# Reading a nanobody interface on a YbaK-like domain

The target is a YbaK/aminoacyl-tRNA synthetase-associated domain-containing protein from Chitinophaga, and the sequence shown may be one domain of it. Proteins of this family are best known for removing wrongly attached amino acids from tRNA.

Target sequence: MFFVSEIKETEPSEFKTPLQRMVYEMFREKEVKYERVDTDPAITMEDCVRIDERLNVKTVKTLFLCNRQQTNFYLVVTTAEKPFKTSDLSAELEISRLSFAPVDLLKSILGTDVGAVTVFGLMLDKQLNVQLVIDRDVLTEEWYGCSDGTTTSYLKLSTEWVLNEFIPAIGHAPKFVQL

The binder is a nanobody, a single antibody domain that reaches its target mostly through three loops, CDR1, CDR2 and CDR3. Residues are numbered sequentially along each chain, not by an antibody scheme.

Starting nanobody: QVQLQESGGGLVQAGGSLTLSCAVSGLTSSIVAMGWFRQAPGKEREFVAAILTINGRTYYTDSVKGRFTISRDNAKNTVFLQMNSLKPEDTAVYYCAAKPPNSRILVAMESEYDYWGQGTQVTVSS

This is the structural model for those sequences.
């Protein structure tokens, strides 16, 4: 049976990753309002639906891509239900072929494990090597649902806060696309 | 950029066993899960089993639990599906697939897999 906790407005009792700890330290410092749930790892679409229903939010899909030379990196945020093709993104950005970035680079650049890619990983990208790319369909939602950097905890945040407070505060500027 | 090739399919009597293999080549450093899916005649393709490359954790659809085992040989970049106690209902084309990382595990979802093999036929006779 897939577990989803009751809604919490408090941080986890212990942190599973350095990134997760950084997320809640930043929330505390900036007095960010959020809701979250603890979960089992979600392996089916029904599991994800149960998370979304409990939080009353649509969690986003976040992907990490690079060029062939692994010199340019992209963090892409899109809606969960859309199929994603790297060729669609490279066409939108008018750039050469993209591929999914190696797992070791995901961990070293964004501080996350597989299955927990999140916009908050950009806090670790101090040199601004990662281009954030946001699908305009994400912007149609008042609330932004995402991982907190783990596979077992999910957040509901203001979309406006993510775009207008968080991203500028860490020095990033998104590119917007229609996927 | 990632190529997958299944082998090991064939005809087997009910109650028998087969081992499917999936050879993985190309740029495999971006692969976080390997999965097996199957498509019976006239049906949609369905999830069978998956294994995470980082920690070896496995997942199975209910109808194959206890009968099928997914495993991986990292040295040879090969994924296996050991199928025991086969039933006529297991007759299908079996596909190997590979999943890149994102914000979700979702190893049972076909749409999460970007790389697919051509499939191998398994036929279980009564």
């Amino acid at each position: 049976m897939f577990f989803v906790s009751e809604i919490k407005e408090t941080e986890p009792s212990e942190f599973k990753t350095p990134l997760q700890r950084m997320v809640y330290e930043m929330f505390r410092e900036k007095e960010v309002k959020y809701e979250r749930v603890d979960t089992d790892p979600a392996i089916t679409m029904e599991d994800c639906v149960r998370i979304d229903e409990r939080l009353n939010v649509k969690t986003v899909k976040t992907l990490f891509l690079c060029n062939r030379q692994q010199t340019n990196f992209y963090l892409v945020v899109t809606t969960a239900e859309k199929p994603f093709k790297t060729s669609d993104l490279s066409a939108e950005l008018e750039i050469s072929r993209l591929s999914f970035a190696p797992v070791d680079l995901l961990k070293s650049i964004l501080g996350t494990d597989v299955g927990a890619v999140t916009v908050f990983g950009l806090m670790l990208d101090k040199q601004l090597n990662v281009q954030l790319v946001i699908d305009r369909d994400v912007l149609t939602e008042e609330w932004y649902g995402c991982s907190d950097g783990t596979t077992t905890s999910y957040l509901k945040l203001s979309t406006e806060w993510v775009l207008n407070e968080f991203i500028p505060a860490i020095g990033h500027a998104p590119k917007f696309v229609q996927l | 950029q990632v190529q997958l090739q299944e082998s090991g399919g064939g005809l087997v009597q009910a109650g028998g066993s087969l081992t499917l293999s999936c050879a993985v080549s190309g740029l495999t450093s971006s692969i976080v899960a390997m999965g097996w899916f199957r498509q019976a005649p006239g049906k949609e393709r369905e999830f069978v089993a998956a294994i995470l490359t980082i920690n070896g954790r496995t997942y199975y659809t209910d109808s194959v639990k206890g009968r099928f085992t997914i495993s991986r040989d990292n040295a040879k970049n090969t994924v296996f599906l050991q199928m025991n106690s086969l039933k006529p209902e297991d007759t299908a084309v079996y596909y190997c697939a590979a999943k890149p990382p994102n914000s979700r595990i979702l190893v049972a979802m076909e749409s999460e897999y970007d790389y697919w093999g051509q499939g191998t036929q398994v036929t279980v006779s009564s």

The modelled site is largely greasy. Target residues Ala42, Ile43, Thr44, Met45 and Cys48 form one patch, and Phe100, Leu106 and Val114 offer further nonpolar surface. Between them lie Lys61, a positive charge, and stretches of exposed backbone around Thr62 and Val117. The binder's CDR3 covers most of this, while CDR1 and CDR2 touch the edges. All the structures here are computed, and changes in binding were judged by a structure prediction model, not measured at the bench.

Each mutant below is compared with the baseline, meaning the best design so far.

1. The first mutant carries a single change in CDR3, E112H. It is predicted to impair binding severely, so the starting design remains the baseline. In that design, the binder's Glu112 forms a salt bridge with the target's Lys61. Histidine cannot supply the negative charge, which probably accounts for at least part of the loss. The mutant's pose is too uncertain for its new contacts to be read.

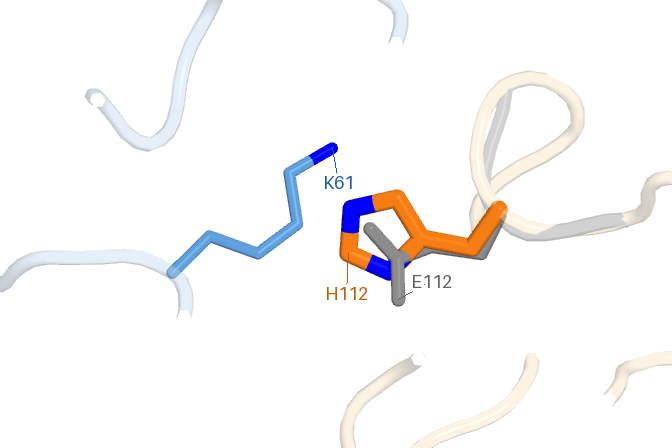
E112H, laid onto the earlier design's pose, with the old side chain in gray, the new one in orange and the target's Lys61 in blue. In every panel, a dashed line is a polar contact in that particular model; a bond that most other predictions lack is treated as absent in the text.

2. The next mutant makes four CDR3 changes together: N102Q, S103R, L106Y and D114E. Predicted binding is drastically reduced, and the baseline stays. Before the changes, Asn102 packs against the target's Lys61 and Leu63, Ser103 hydrogen-bonds to the backbone of Val60 and Thr62, Leu106 sits against Ile43, Thr44 and Cys48, and Asp114 rests on Phe100. All four side chains grow, so crowding is a fair suspicion, but the model settles on no reliable pose and the blame cannot be divided.

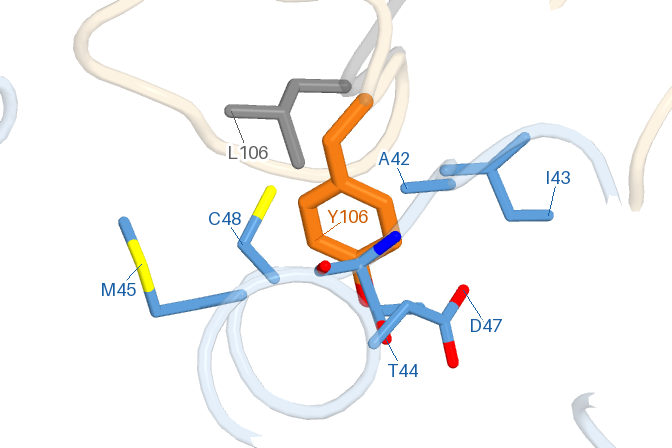
L106Y, laid onto the earlier design's pose, near target residues Ala42, Ile43, Thr44, Met45 and Cys48.

3. Here only one CDR3 residue differs: L106K. The change is predicted to be very harmful, and the baseline is kept. Leu106 places a nonpolar side chain against the target's Ile43, Thr44 and Cys48, while its backbone bonds to that of Ala42. Lysine brings a positive charge to this mostly greasy patch, a likely mismatch. The replacement's own contacts cannot be trusted, because the predicted pose is not a confident one.

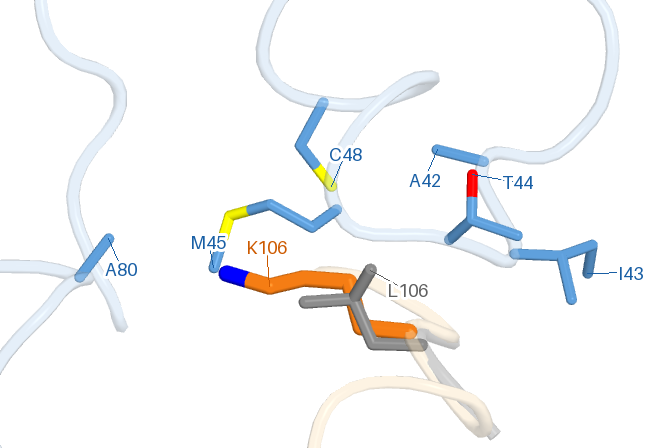
L106K beside target residues Ala42, Ile43, Thr44, Met45 and Cys48.

4. This mutant trims a CDR3 side chain with M109A. Predicted binding is improved, and the design with Ala109 becomes the new baseline. Met109 had packed on the target's Met45; alanine makes only marginal contact with Ile43 and Met45. Nearby, the binder's Ile105 gains packing on Ile43, while Asn102 loses Lys61 and Val107 loses Ile43. Relief of crowding is possible, but this mixed list of contacts does not explain the gain.

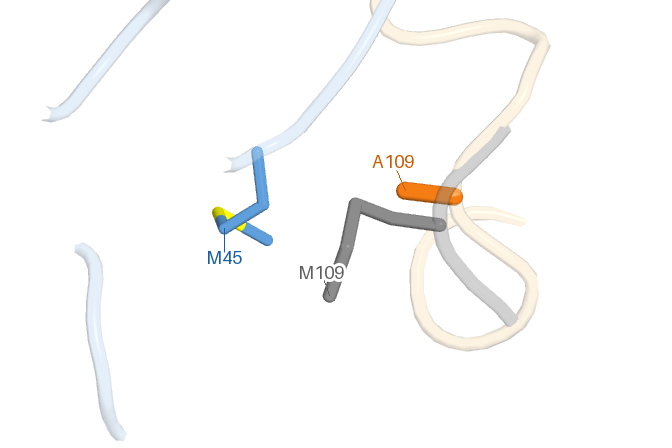
M109A next to the target's Met45.

5. Four changes come together in this mutant: Y59F in CDR2, with L106I, E112N and Y115D in CDR3. The set is predicted to impair binding severely, so the Ala109 design stays as the baseline. There, Tyr59 packs on the target's Ile43, Leu106 on Thr44, Met45 and Cys48, and Glu112 pairs with Lys61, while Tyr115 only grazes Phe100. Asparagine is neutral and cannot keep the salt bridge, which may contribute. With no dependable pose, the four effects cannot be separated.

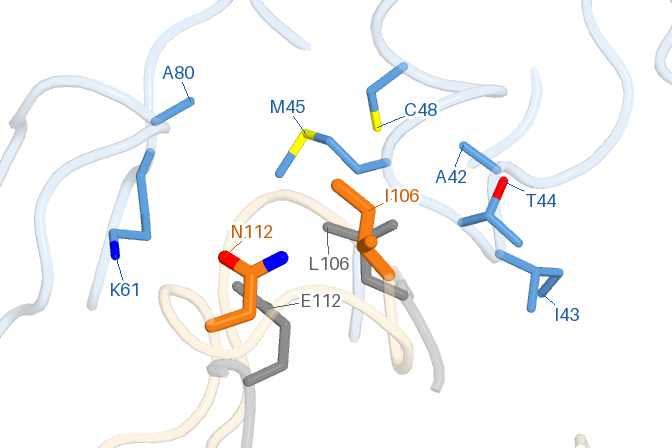
L106I and E112N near target residues Ile43, Met45, Cys48 and Lys61.

6. The changes here are R57Y in CDR2 and S103H, I105T and D114L in CDR3. Predicted binding falls sharply, and the baseline does not move. His103 packs on the target's Val60 and Lys61 but lacks the hydrogen bonds that Ser103 made with Val60 and Thr62. Thr105 keeps Ile43 and loses Thr151; Leu114 still packs on Phe100; position 57 has no steady contact either way. The binder's Arg104 even gains a salt bridge with the target's Asp52. The lost hydrogen bonds are a plausible cost, though the changes were not tested apart.

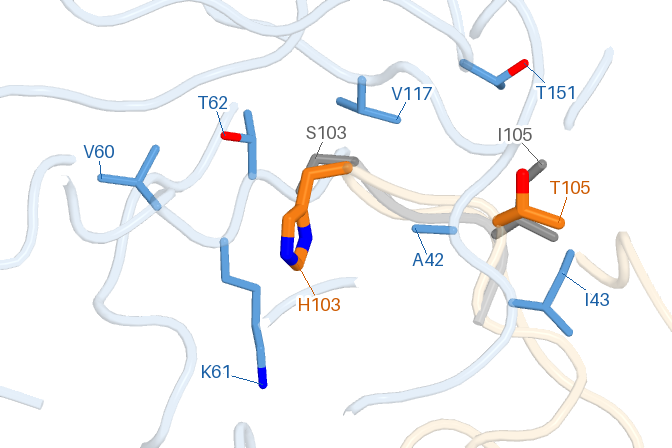
S103H and I105T near target residues Ile43, Val60, Lys61, Thr62 and Thr151.

7. A single CDR3 change, N102G, defines this mutant. It is predicted to be harmful, and the baseline is retained. Asn102 packs on the target's Leu63 and makes backbone hydrogen bonds with Gly115 and Val117; Gly102 keeps only the one with Gly115. Glycine has no side chain to cover Leu63, which probably costs something. The salt bridge between the binder's Glu112 and the target's Lys61 also disappears, although Arg104 gains a hydrogen bond to Thr59.

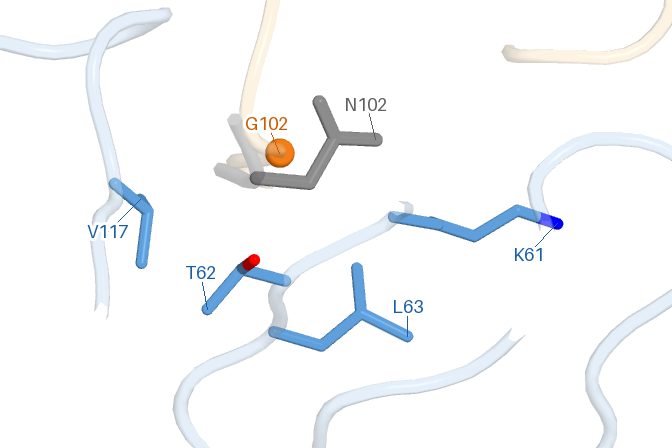
N102G near target residues Lys61, Thr62, Leu63 and Val117.

8. The change in this mutant is K99L, at the start of CDR3. Predicted binding is reduced, leaving the baseline as it was. Neither Lys99 nor Leu99 touches the target steadily, so any effect must be indirect. The binder's Ile105 trades the target's Ile43 for Val114 and Gly115, its Pro101 loses the target's Leu106, and Ser103 loses its hydrogen bond to the backbone of Val60. Why the swap at position 99 would cause these shifts is not clear from the contacts.

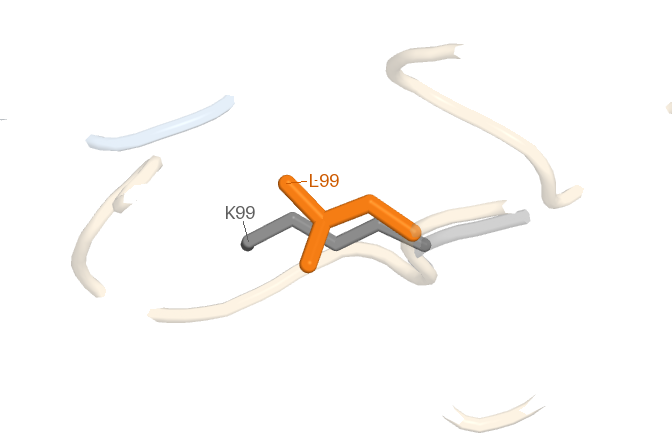
K99L, at a position with no target residue close enough to be drawn.

9. In CDR1, this mutant replaces a small nonpolar residue with a large aromatic one: V32Y. It is predicted to impair binding, and the baseline carries on. Both Val32 and Tyr32 pack on the target's Val114, so the direct contact survives. Elsewhere, Val107 gains Ile43 and Ala109 gains Met45, but Glu112 loses its salt bridge with Lys61. Tyrosine's extra bulk may disturb the fit, though the contacts do not prove it.

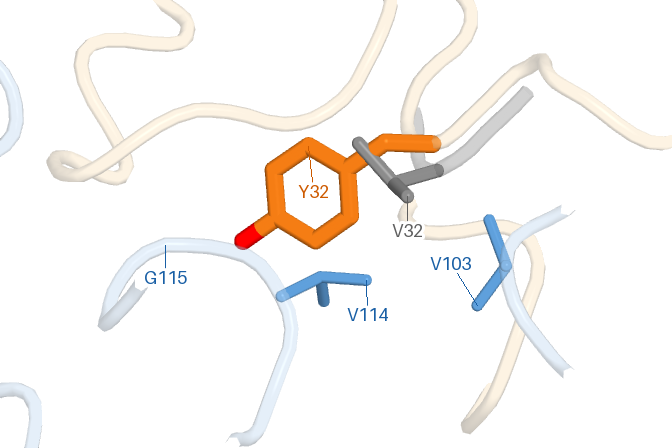
V32Y near target residues Val103, Val114 and Gly115.

10. The CDR3 change S103Y is tried alone here. Predicted binding is greatly reduced, and the baseline remains. Ser103 hydrogen-bonds through its side chain to the backbone of Val60 and Thr62, and through its backbone to Thr62. Tyr103 makes none of these bonds and has only loose contacts with Thr62, Gly115, Ala116 and Val117. Backbone bonds from Asn102 to Val117 and from Arg104 to Gly115 go as well. The bulkier ring probably cannot take serine's place without disturbing its neighbors.

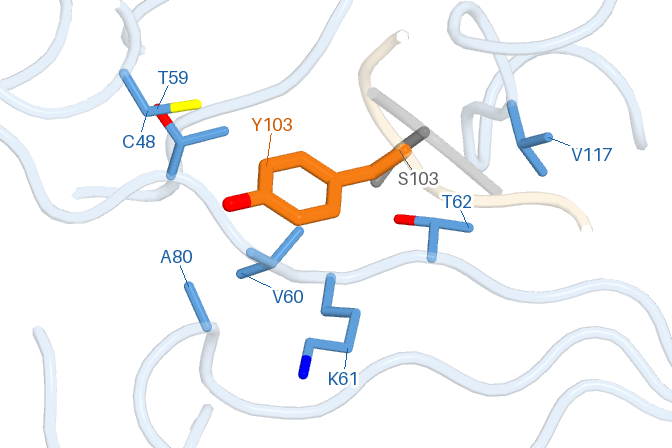
S103Y near target residues Thr59, Val60, Lys61, Thr62 and Val117.

11. This mutant combines L106F, V107H and S111K, all in CDR3. The trio is predicted to be very harmful, so nothing is carried forward. In the baseline, Leu106 packs on the target's Thr44, Met45 and Cys48, Val107 pairs backbone to backbone with Ile43, and Ser111 lies at the fringe of Met45. Phenylalanine is nonpolar like leucine but larger, so size may matter at 106. The uncertain pose leaves that untested, and the other two changes may be responsible.

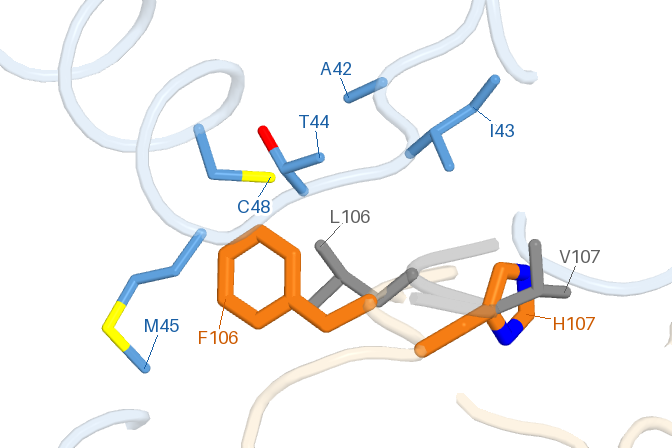
L106F and V107H near target residues Ala42, Ile43, Thr44, Met45 and Cys48.

12. Now the changes are S29F in CDR1 with S103T and R104V in CDR3. Predicted binding drops steeply, and the baseline is unchanged. Ser29 and Arg104 make backbone hydrogen bonds with the target's Val103 and Gly115, and Ser103 holds Val60 and Thr62. Valine removes Arg104's positive charge, which lies near the target's Lys61, yet losing that apparent repulsion brings no predicted benefit to the set. No reliable pose shows why.

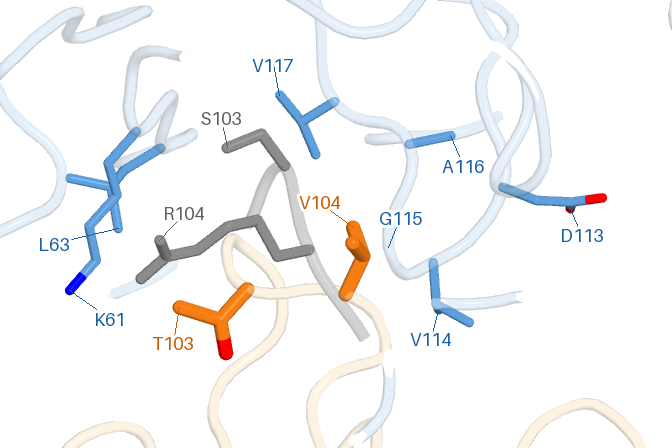
S103T and R104V, laid onto the earlier design's pose, near target residues Lys61, Leu63, Gly115 and Val117.

13. Four changes meet in this mutant: R57K in CDR2, and N102G, S103Y and D114Y in CDR3. Together they are predicted to improve binding, and all four enter the new baseline. Tyr114 packs on the target's Phe84 as well as Phe100, where Asp114 reached only Phe100. Tyr103 packs on Thr59 and Lys61 but gives up serine's hydrogen bonds, while Gly102 makes backbone bonds with Ala116 and Val117. Position 57 stays clear of the target. N102G and S103Y were each predicted to be harmful alone, so the setting matters. The added aromatic contact at 114 is a plausible source of the gain, not an isolated one.

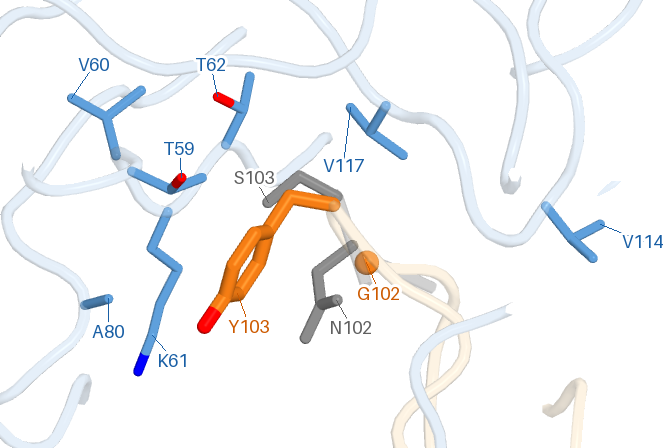
S103Y and N102G near target residues Thr59, Lys61, Thr62 and Val117.

14. Starting from that design, this mutant has K99L, Y103S and A108K in CDR3. The combination is predicted to be helpful and becomes the baseline. Ser103 regains hydrogen bonds to Thr62 from both its side chain and its backbone, in place of Tyr103's packing on Thr59 and Lys61. Lys108 keeps alanine's contacts with Ile43 and Thr44, and Leu99 still has no steady contact. The recovered hydrogen bonds may help, but the three changes were not separated. K99L, predicted to be harmful by itself earlier, is at least compatible with this background.

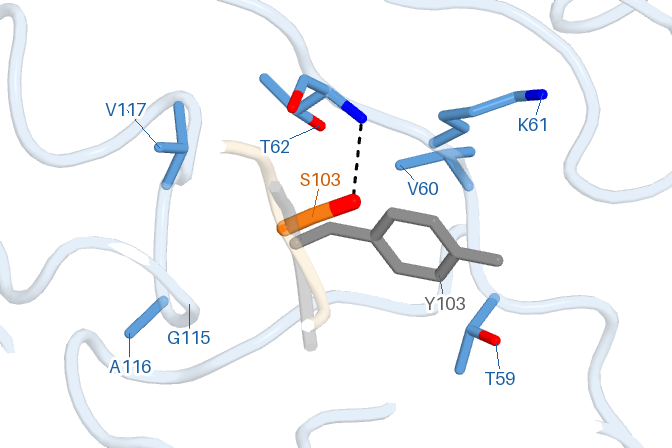
Y103S near target residues Thr59, Lys61, Thr62 and Val117.

15. The last mutant joins T53V in CDR2 with G102N, A109M and Y114D in CDR3. It is predicted to impair binding severely, so the baseline stands. Asp114 still packs on the target's Phe100 but loses Tyr114's contact with Lys85 and its hydrogen bonds with Thr86. Asn102 gains packing on Lys61 and Leu63, yet its backbone now bonds to Gly115 instead of Val114, Ala116 and Val117. Met109 packs on Met45, as Ala109 did, and position 53 has no steady contact. Losing the tyrosine's contacts is a reasonable partial explanation, with the other changes still in play.

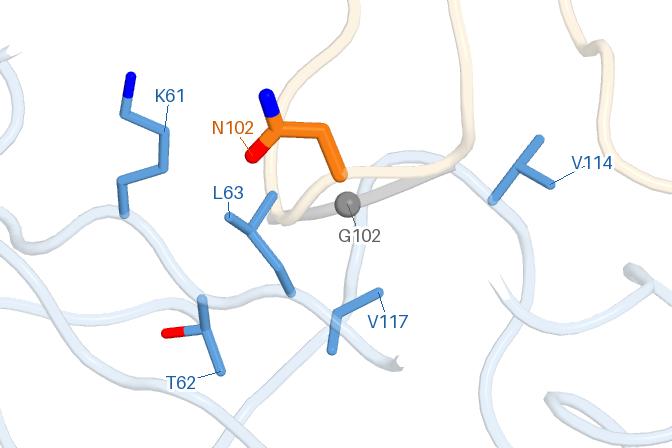
G102N near target residues Lys61, Thr62, Leu63 and Val117.

The overall best is the design from the fourteenth mutant, with predicted binding far better than the starting nanobody's. It differs from the start by R57K, K99L, N102G, A108K, M109A and D114Y.

Final nanobody: QVQLQESGGGLVQAGGSLTLSCAVSGLTSSIVAMGWFRQAPGKEREFVAAILTINGKTYYTDSVKGRFTISRDNAKNTVFLQMNSLKPEDTAVYYCAALPPGSRILVKAESEYYYWGQGTQVTVSS

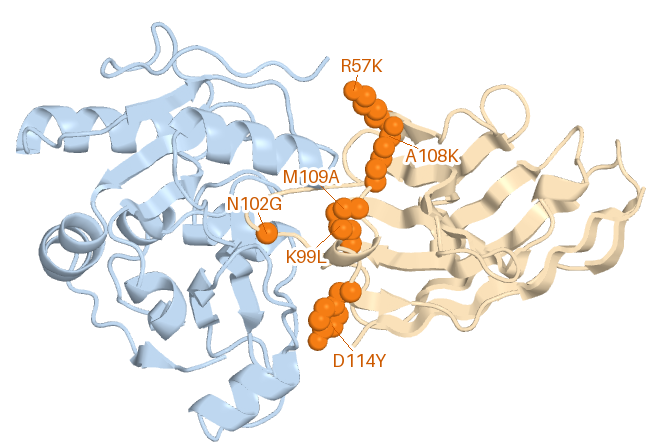
The whole final complex, with the target in pale blue, the binder in pale orange and the side chains that differ from the start as orange spheres.

What does this target want from a binder? The predictions favor a CDR3 that lays a nonpolar side chain on the patch from Ala42 to Cys48 while its backbone pairs with Ile43. Leucine at 106 fills that role. Lysine there is predicted to be harmful on its own, and tyrosine, isoleucine and phenylalanine appear only in combinations that fared badly.

At 103, a small polar serine suits the exposed backbone at Thr62. Tyrosine was tolerated in one improved combination but was very harmful alone. At 114, tyrosine is favored for reaching Phe100, Lys85 and Thr86, although its benefit was never isolated. Alanine at 109 has clearer support, since that single change improved predicted binding.

Position 102 depends on its surroundings: glycine looks poor in the earlier background but is part of the best design. Valine at 32 is a better bet than tyrosine against Val114. At 112, it seems wise to keep glutamate and avoid histidine near Lys61, though the final model no longer shows the salt bridge. Above all, the predictions advise against putting positive charge into the greasy patch at 106, giving up the hydrogen bonds at Thr62 without compensation, or assuming that a change will behave the same way in every background.